Refining a minibinder against a Mycena metata transposase

The target was a transposase from Mycena metata, or possibly one domain of it, and the binder was an 82-residue helical miniprotein.

Target sequence: MPAFEFTPMREELLNQWTAAFRELVETSMPMENFWTCLFADYWGTFSWRRPFDEDPPNGRDVPEAEELSAEEHRARGRIIAKTNRRIKAYFSYHYHRTNMQLLQS

Starting design: NDDEQLNMLSKFAINRIAKKFEKLVEENGGNMDEEEIEEIKEEVKKRLKRYLEYFEEFSGEFSEELRESAKEYFEDLLKRVD

Co-folded model of the target and the binder:
């Protein structure tokens, strides 16, 4: 599986944000708020406990309140940080790929 | 305006959550009883709460204006389902 590939439901969520990403990049706006809102949307939809290669039923996970051990808290942090980096790479890759296709057409 | 951009982007995310709720109700049409509709409403409320919790975690600050905007929009959506 390529590094920038997501499951269908995860990719569907990300693709709903691509128009906003392109607009902000093309108008040279700061991206911090975009990432904050996108990551909140993503992690509010998909549990960090669910394997990256699985989609939840109905396209979303049901949140449950759980106390995390110190080890679980660290694992959560690593999973979120790694996935957030993959999400940023997803937008960068597809933005440049789309631009190259438009220039060639 | 940084606060205005943040508010607009959060409303976009909330609209995404609301649209999924609207589609779920529409696809199940008049086949849902009152208990089933209430269960869907509660699930949407939990998801919105989860969004706001992650929003605070990633932003590092509480945004009362965004919470009020989200609640107002969410309540308006729920009235349309009734």

Every structure and every effect on binding here is a model's prediction, presumably a reasonable guess, and none was measured.

The starting design lay against the target with two helices. On binder helix 1, D2, Q5 and L6 gathered around target N33, while L9 touched target N33, F34 and C37. Binder F12 and A13 rested on target W17, and binder R16 formed a salt bridge with target D41. On helix 2, binder Y51, Y54, F55 and F58 covered the target helix running from T36 to G44. Binder E43 and E57 paired with target R60 and R76, respectively.

Each round made one or more swaps in the template, meaning the best design so far, and was judged against it. Swaps always refer to binder residues.

Round 1. Y54N was predicted to bind worse. On helix 2, the tyrosine had lain against target A40, W43 and G44. Asparagine kept the first two and hydrogen-bonded to the W43 backbone, but no longer reached G44. A small polar group probably could not replace a broad ring on this surface, where glycine leaves room for a close approach.

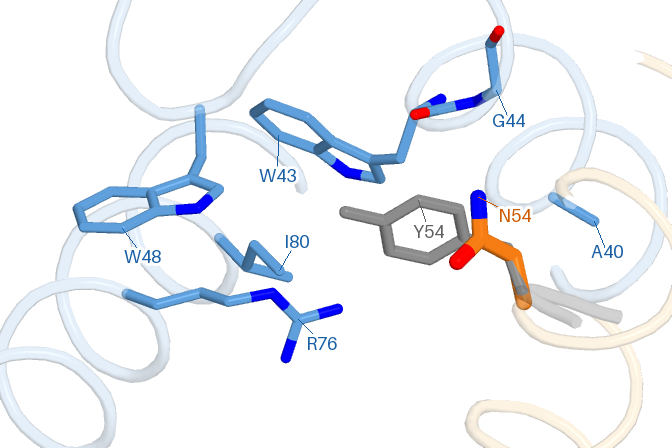
Y54N near target A40, W43 and G44, with the old side chain gray, the new one orange and target residues blue. In every panel, a dashed line is a polar contact in that particular model; the text counts only contacts that most of the models share.

Round 2. With S10A, predicted affinity was lower. Serine and alanine both only grazed target C37 from helix 1, so the local contacts did not explain the result. Farther off, binder Y54 lost touch with target G44, and binder R47 came close to the similarly charged target R60.

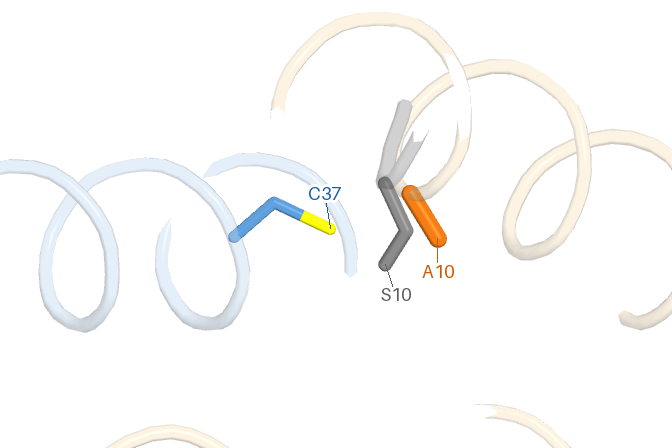
S10A beside target C37.

Round 3. L6Y+L9A+R16F ranked worse. The pose shifted after these three helix 1 swaps. Tyrosine still met target N33, but alanine gave up the leucine's packing against target N33, F34 and C37. Phenylalanine lay on target Q16 and W17 without the arginine's salt bridge to target D41, which binder K20 took over. Losing both a hydrophobic anchor and the original charge pair plausibly hurt, though no single swap could be blamed.

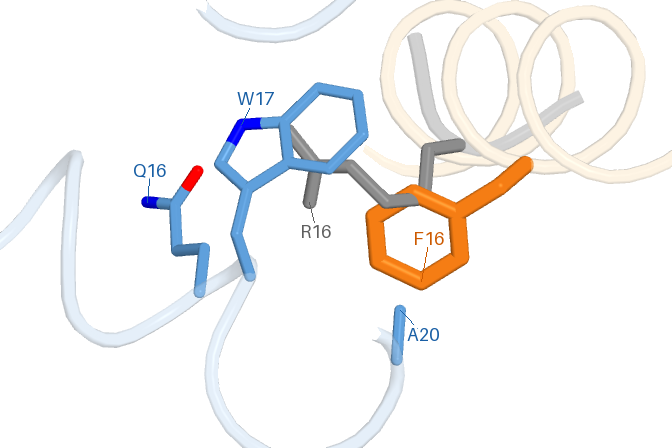
R16F near target Q16, W17 and A20, with the old binder laid onto the new pose.

Round 4. F12I made the design more likely to bind, by the model. The helix 1 phenylalanine had touched target Q16 and W17, whereas isoleucine touched only W17. Binder L9 now reached that tryptophan too, suggesting that the more compact side chain let the helix settle around it. This design became the template.

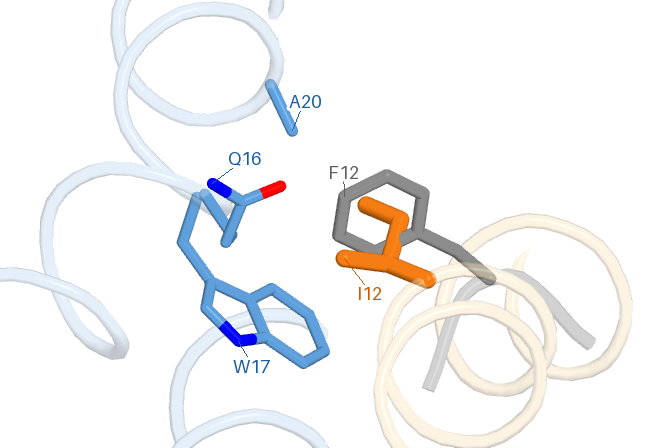
F12I near target Q16, W17 and A20.

Round 5. Predicted binding was weaker for A13G+K23R+K46A. On helix 1, alanine had packed against target D41, which glycine scarcely touched, and binder L9 lost its hold on target W17. Positions 23 and 46 made no lasting target contact before or after. Glycine was therefore the likeliest cause, since it removes a methyl group and tends to loosen helices, but it was not tested alone.

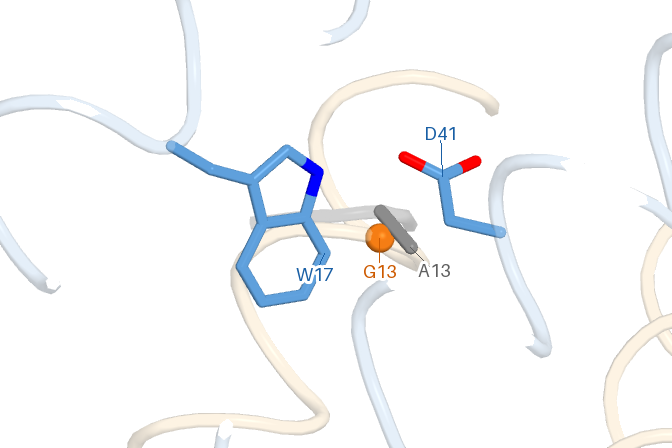
A13G beside target W17 and D41.

Round 6. D2L+R47V was predicted to bind worse. At the start of helix 1, leucine traded the aspartate's hydrogen bond to target N33 for packing on target P30. On helix 2, valine dropped the arginine's hydrogen bond to target T45 and only brushed target G44 and R60. The new nonpolar contacts apparently did not repay what was lost, though the two effects could not be separated.

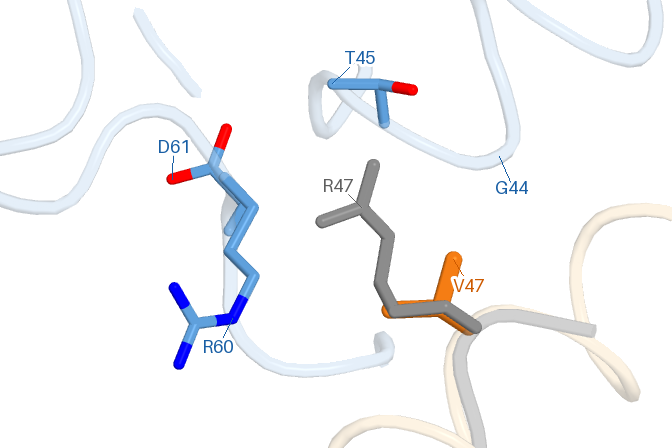
R47V near target G44, T45, R60 and D61.

Round 7. S10A+Y51F+Y54N ranked below the template. Position 10 again hardly met the target. Phenylalanine at 51 kept the tyrosine's contacts with target A40 and D41 and added C37. Asparagine at 54 held only target A40, losing W43, G44 and the hydrogen bond that tyrosine made to R76 in this template. Since S10A and Y54N had each ranked worse alone, the round said little about Y51F.

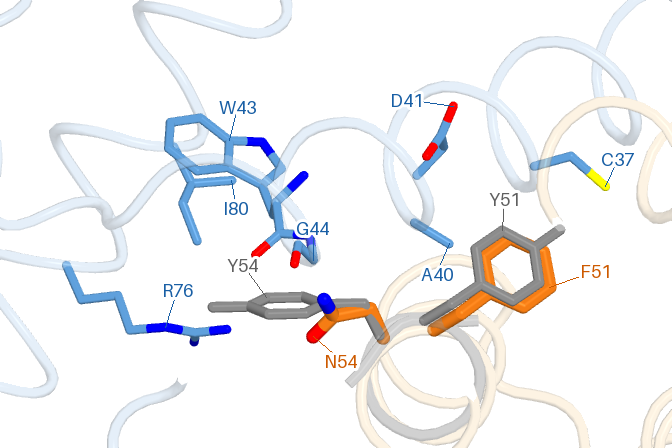
Y54N and Y51F near target C37, A40, D41, W43, G44 and R76.

Round 8. For S10A+R47V+Y54N, predicted affinity was much lower. Alanine remained at the fringe of target C37, and valine exchanged the hydrogen bond to target T45 for packing against target R60. Asparagine bonded to the target W43 backbone but lost target G44 and R76. Binder L6 also slipped off target N33, and binder F58 off target A40, so the large drop may have reflected loosening along both helices.

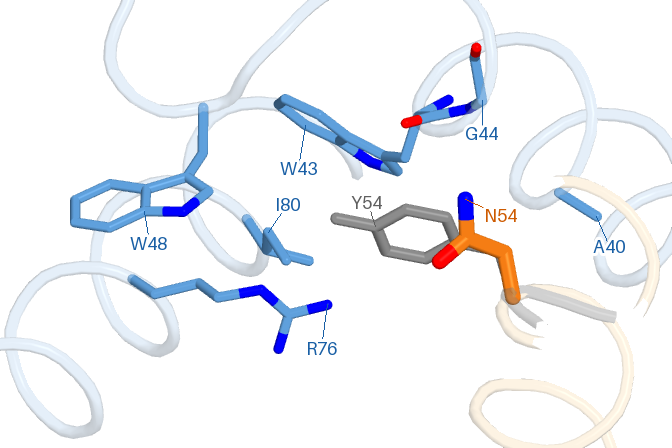
Y54N near target A40, W43, G44 and R76.

Round 9. K23R+R50K left predicted binding about the same. Position 23 on helix 1 still had no stable partner, and lysine at 50 on helix 2 lay against target G44 just as arginine had. Both swaps preserved a long, positively charged side chain, which probably explained the tie. The template stayed as it was.

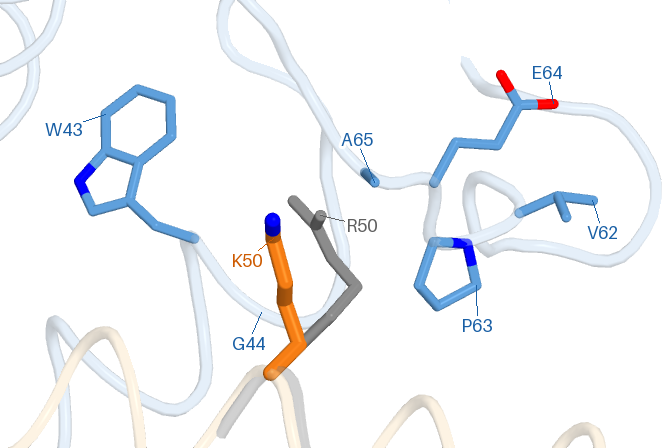
R50K near target W43, G44 and the V62 to A65 stretch.

Round 10. K23R+L24E+F55V was predicted to bind better. Binder position 24 on helix 1, previously without a steady contact, now formed a salt bridge with target R60, a natural partner for glutamate. On helix 2, the phenylalanine's contacts with target T36 and C37 gave way to valine packing on target A40. Arginine at 23 still had no regular partner. The new charge pair was a plausible source of the gain, but the smaller valine may also have helped. All three swaps entered the template.

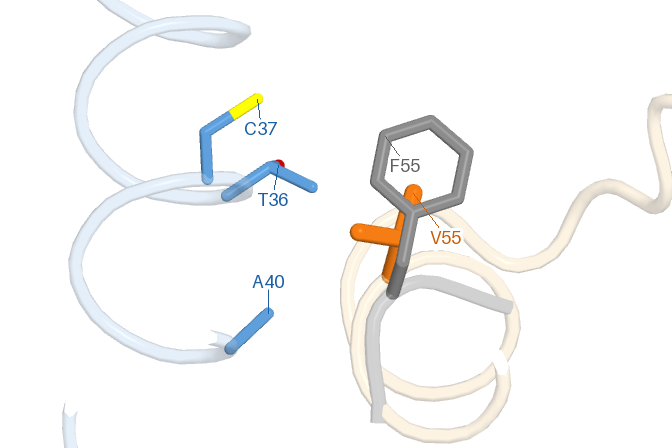
F55V near target T36, C37 and A40.

Round 11. R47F made little difference to predicted affinity. Arginine had pressed against target R60 despite their like charges, while phenylalanine lay on target G44. However, binder Y54 lost its hydrogen bond to target R76, and binder V55 left target A40. Relief of repulsion may have been offset by these losses, and the swap was not kept.

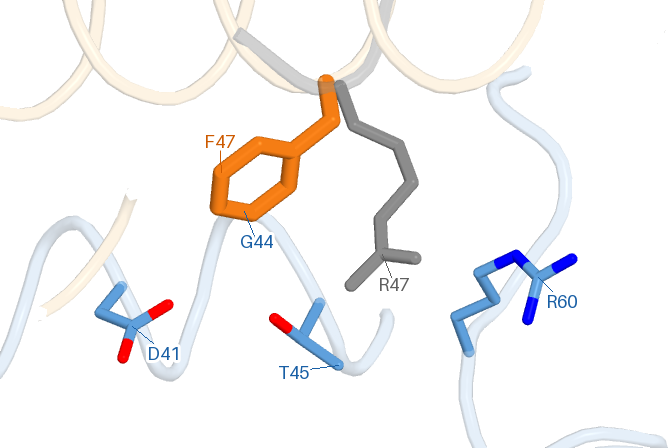
R47F near target D41, G44, T45 and R60.

Round 12. By the model, R16S+Y54L was less likely to bind. Serine hydrogen-bonded to target Q16 and D41, but lacked the arginine's salt bridge to D41, its bond to target T45 and its packing on target L13. Leucine kept target A40 and W43 while losing G44 and R76. The swaps shared the blame, although leucine's shortened reach echoed that of asparagine, hinting that position 54 needed more than hydrophobicity.

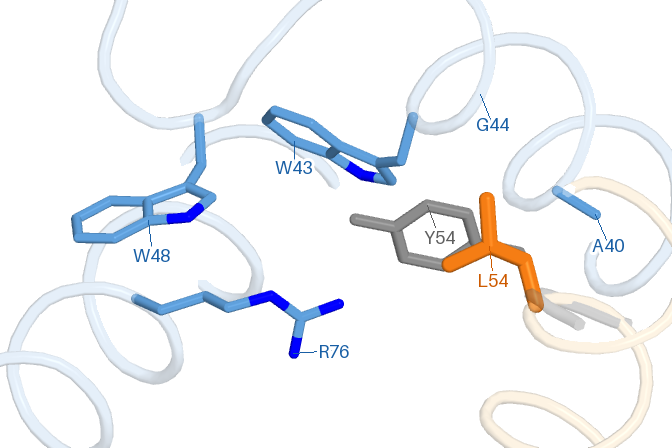
Y54L near target A40, W43, G44 and R76.

Round 13. Q5S+L6Y ranked far worse. In the template, both helix 1 residues had packed against target N33, with the glutamine also hydrogen-bonding to it. The model could not place the variant with confidence, so its contacts were unknown. Shortening one side chain while enlarging its neighbor may have spoiled the fit around N33.

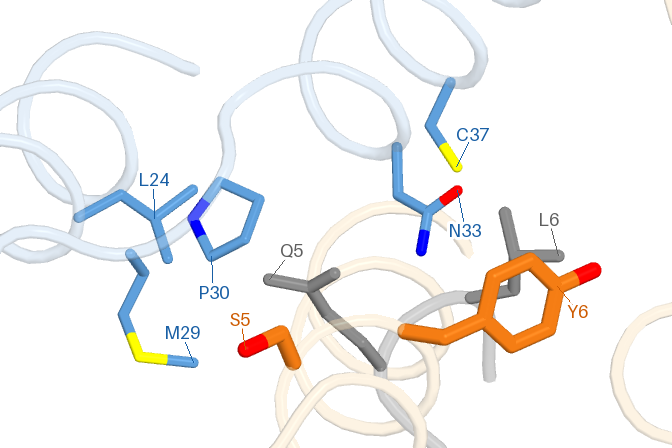
L6Y and Q5S near target M29, P30, N33 and C37, with the variant laid onto the earlier design's pose.

Round 14. Predicted binding was much weaker with L6S+F58N. Serine hardly reached target N33, where leucine had packed. On helix 2, phenylalanine had nestled among target T36, F39, A40, W43 and I80, whereas asparagine merely skimmed T36. Vacating that largely hydrophobic pocket was probably the main cost, though neither swap was tried separately.

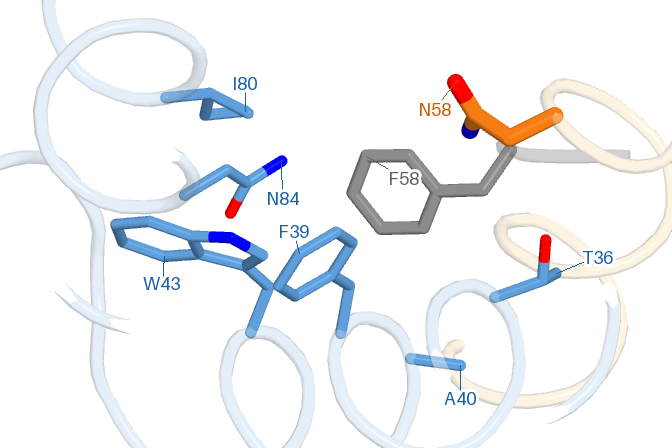
F58N near target T36, F39, A40, W43 and I80.

Round 15. K20Q+R47V raised predicted affinity. The helix 1 lysine and helix 2 arginine had both placed positive charge against target R60. Glutamine kept the packing on R60 and hydrogen-bonded to the target G59 backbone, while valine rested on target P63. Binder V44 also reached target R60, and binder R23 formed a salt bridge with target E12. Less repulsion near the loop was a likely reason. R47V had appeared in worse designs in rounds 6 and 8, with other swaps and an earlier template, so any benefit from it may have depended on context. Both swaps were carried forward.

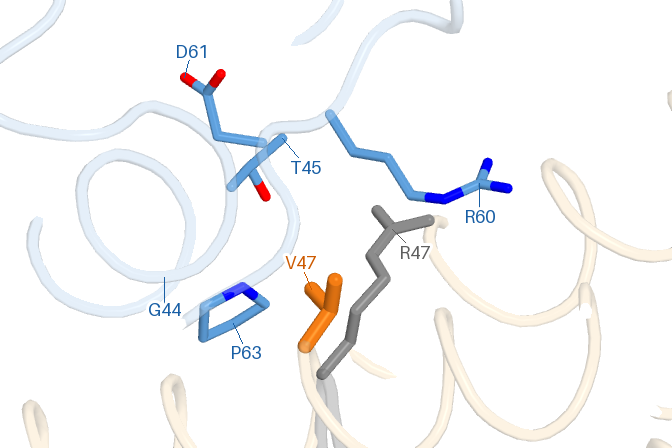
R47V near target G44, T45, R60, D61 and P63.

Round 16. K46A+R50K+S69N was predicted to bind worse. Alanine still touched target P63 from helix 2. Lysine at 50 kept target G44 and P63, trading a hydrogen bond to the target E64 backbone for a salt bridge with target E66. Position 69 on helix 3 had no steady target contact either way. Binder V44 lost target R60, but the contacts offered no clear explanation, and the template was retained.

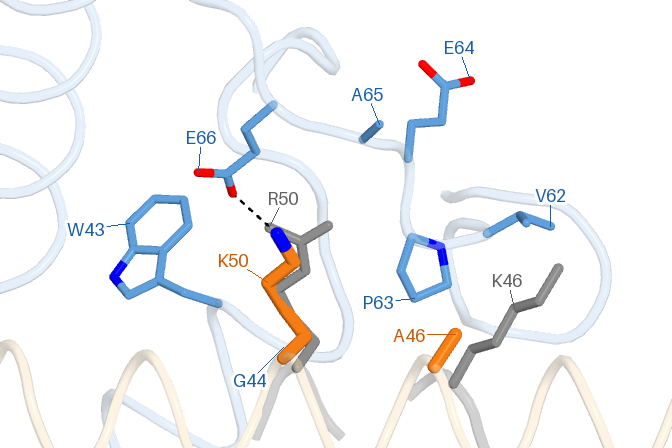
R50K and K46A near target G44, P63, E64 and E66.

The best design overall came from round 15 and carried F12I+K20Q+K23R+L24E+R47V+F55V. It ranked far better than the starting design, and its predicted interface was confident.

Final design: NDDEQLNMLSKIAINRIAKQFEREVEENGGNMDEEEIEEIKEEVKKVLKRYLEYVEEFSGEFSEELRESAKEYFEDLLKRVD

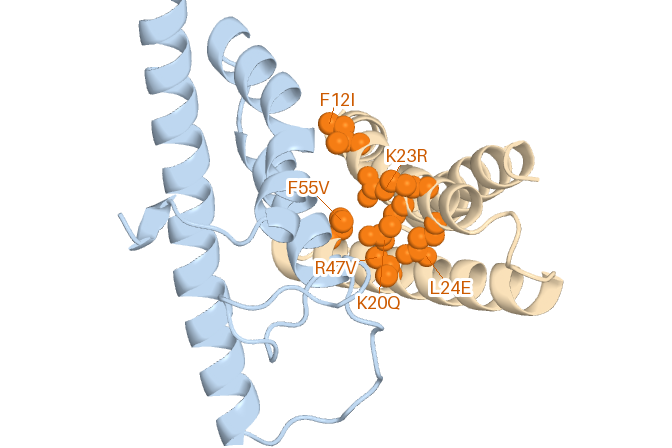
The whole final complex, with the target pale blue, the binder pale orange and side chains that differ from the start as orange spheres.

For this target, the predictions favored an aromatic core on binder helix 2: F58 in the pocket lined by target F39, W43 and I80, and Y54 spanning target A40 to G44 and bonding to R76. Binder Y51 and a compact V55 packed alongside. On helix 1, they favored Q5 and L6 around target N33, the aliphatic L9, I12 and A13 against target W17, and a long, positive R16 facing target D41. Near target R60, the preferred binder residues were acidic or neutral: E24 and E43 for salt bridges, Q20 for the loop backbone and V47 against target P63.

The predictions argued against shrinking binder Y54, replacing S10 with alanine, and probably crowding target R60 with positive charge. Designs that cut back binder L9, A13, R16 or F58, or altered Q5 or L6, also ranked worse, though that evidence came only from combined swaps.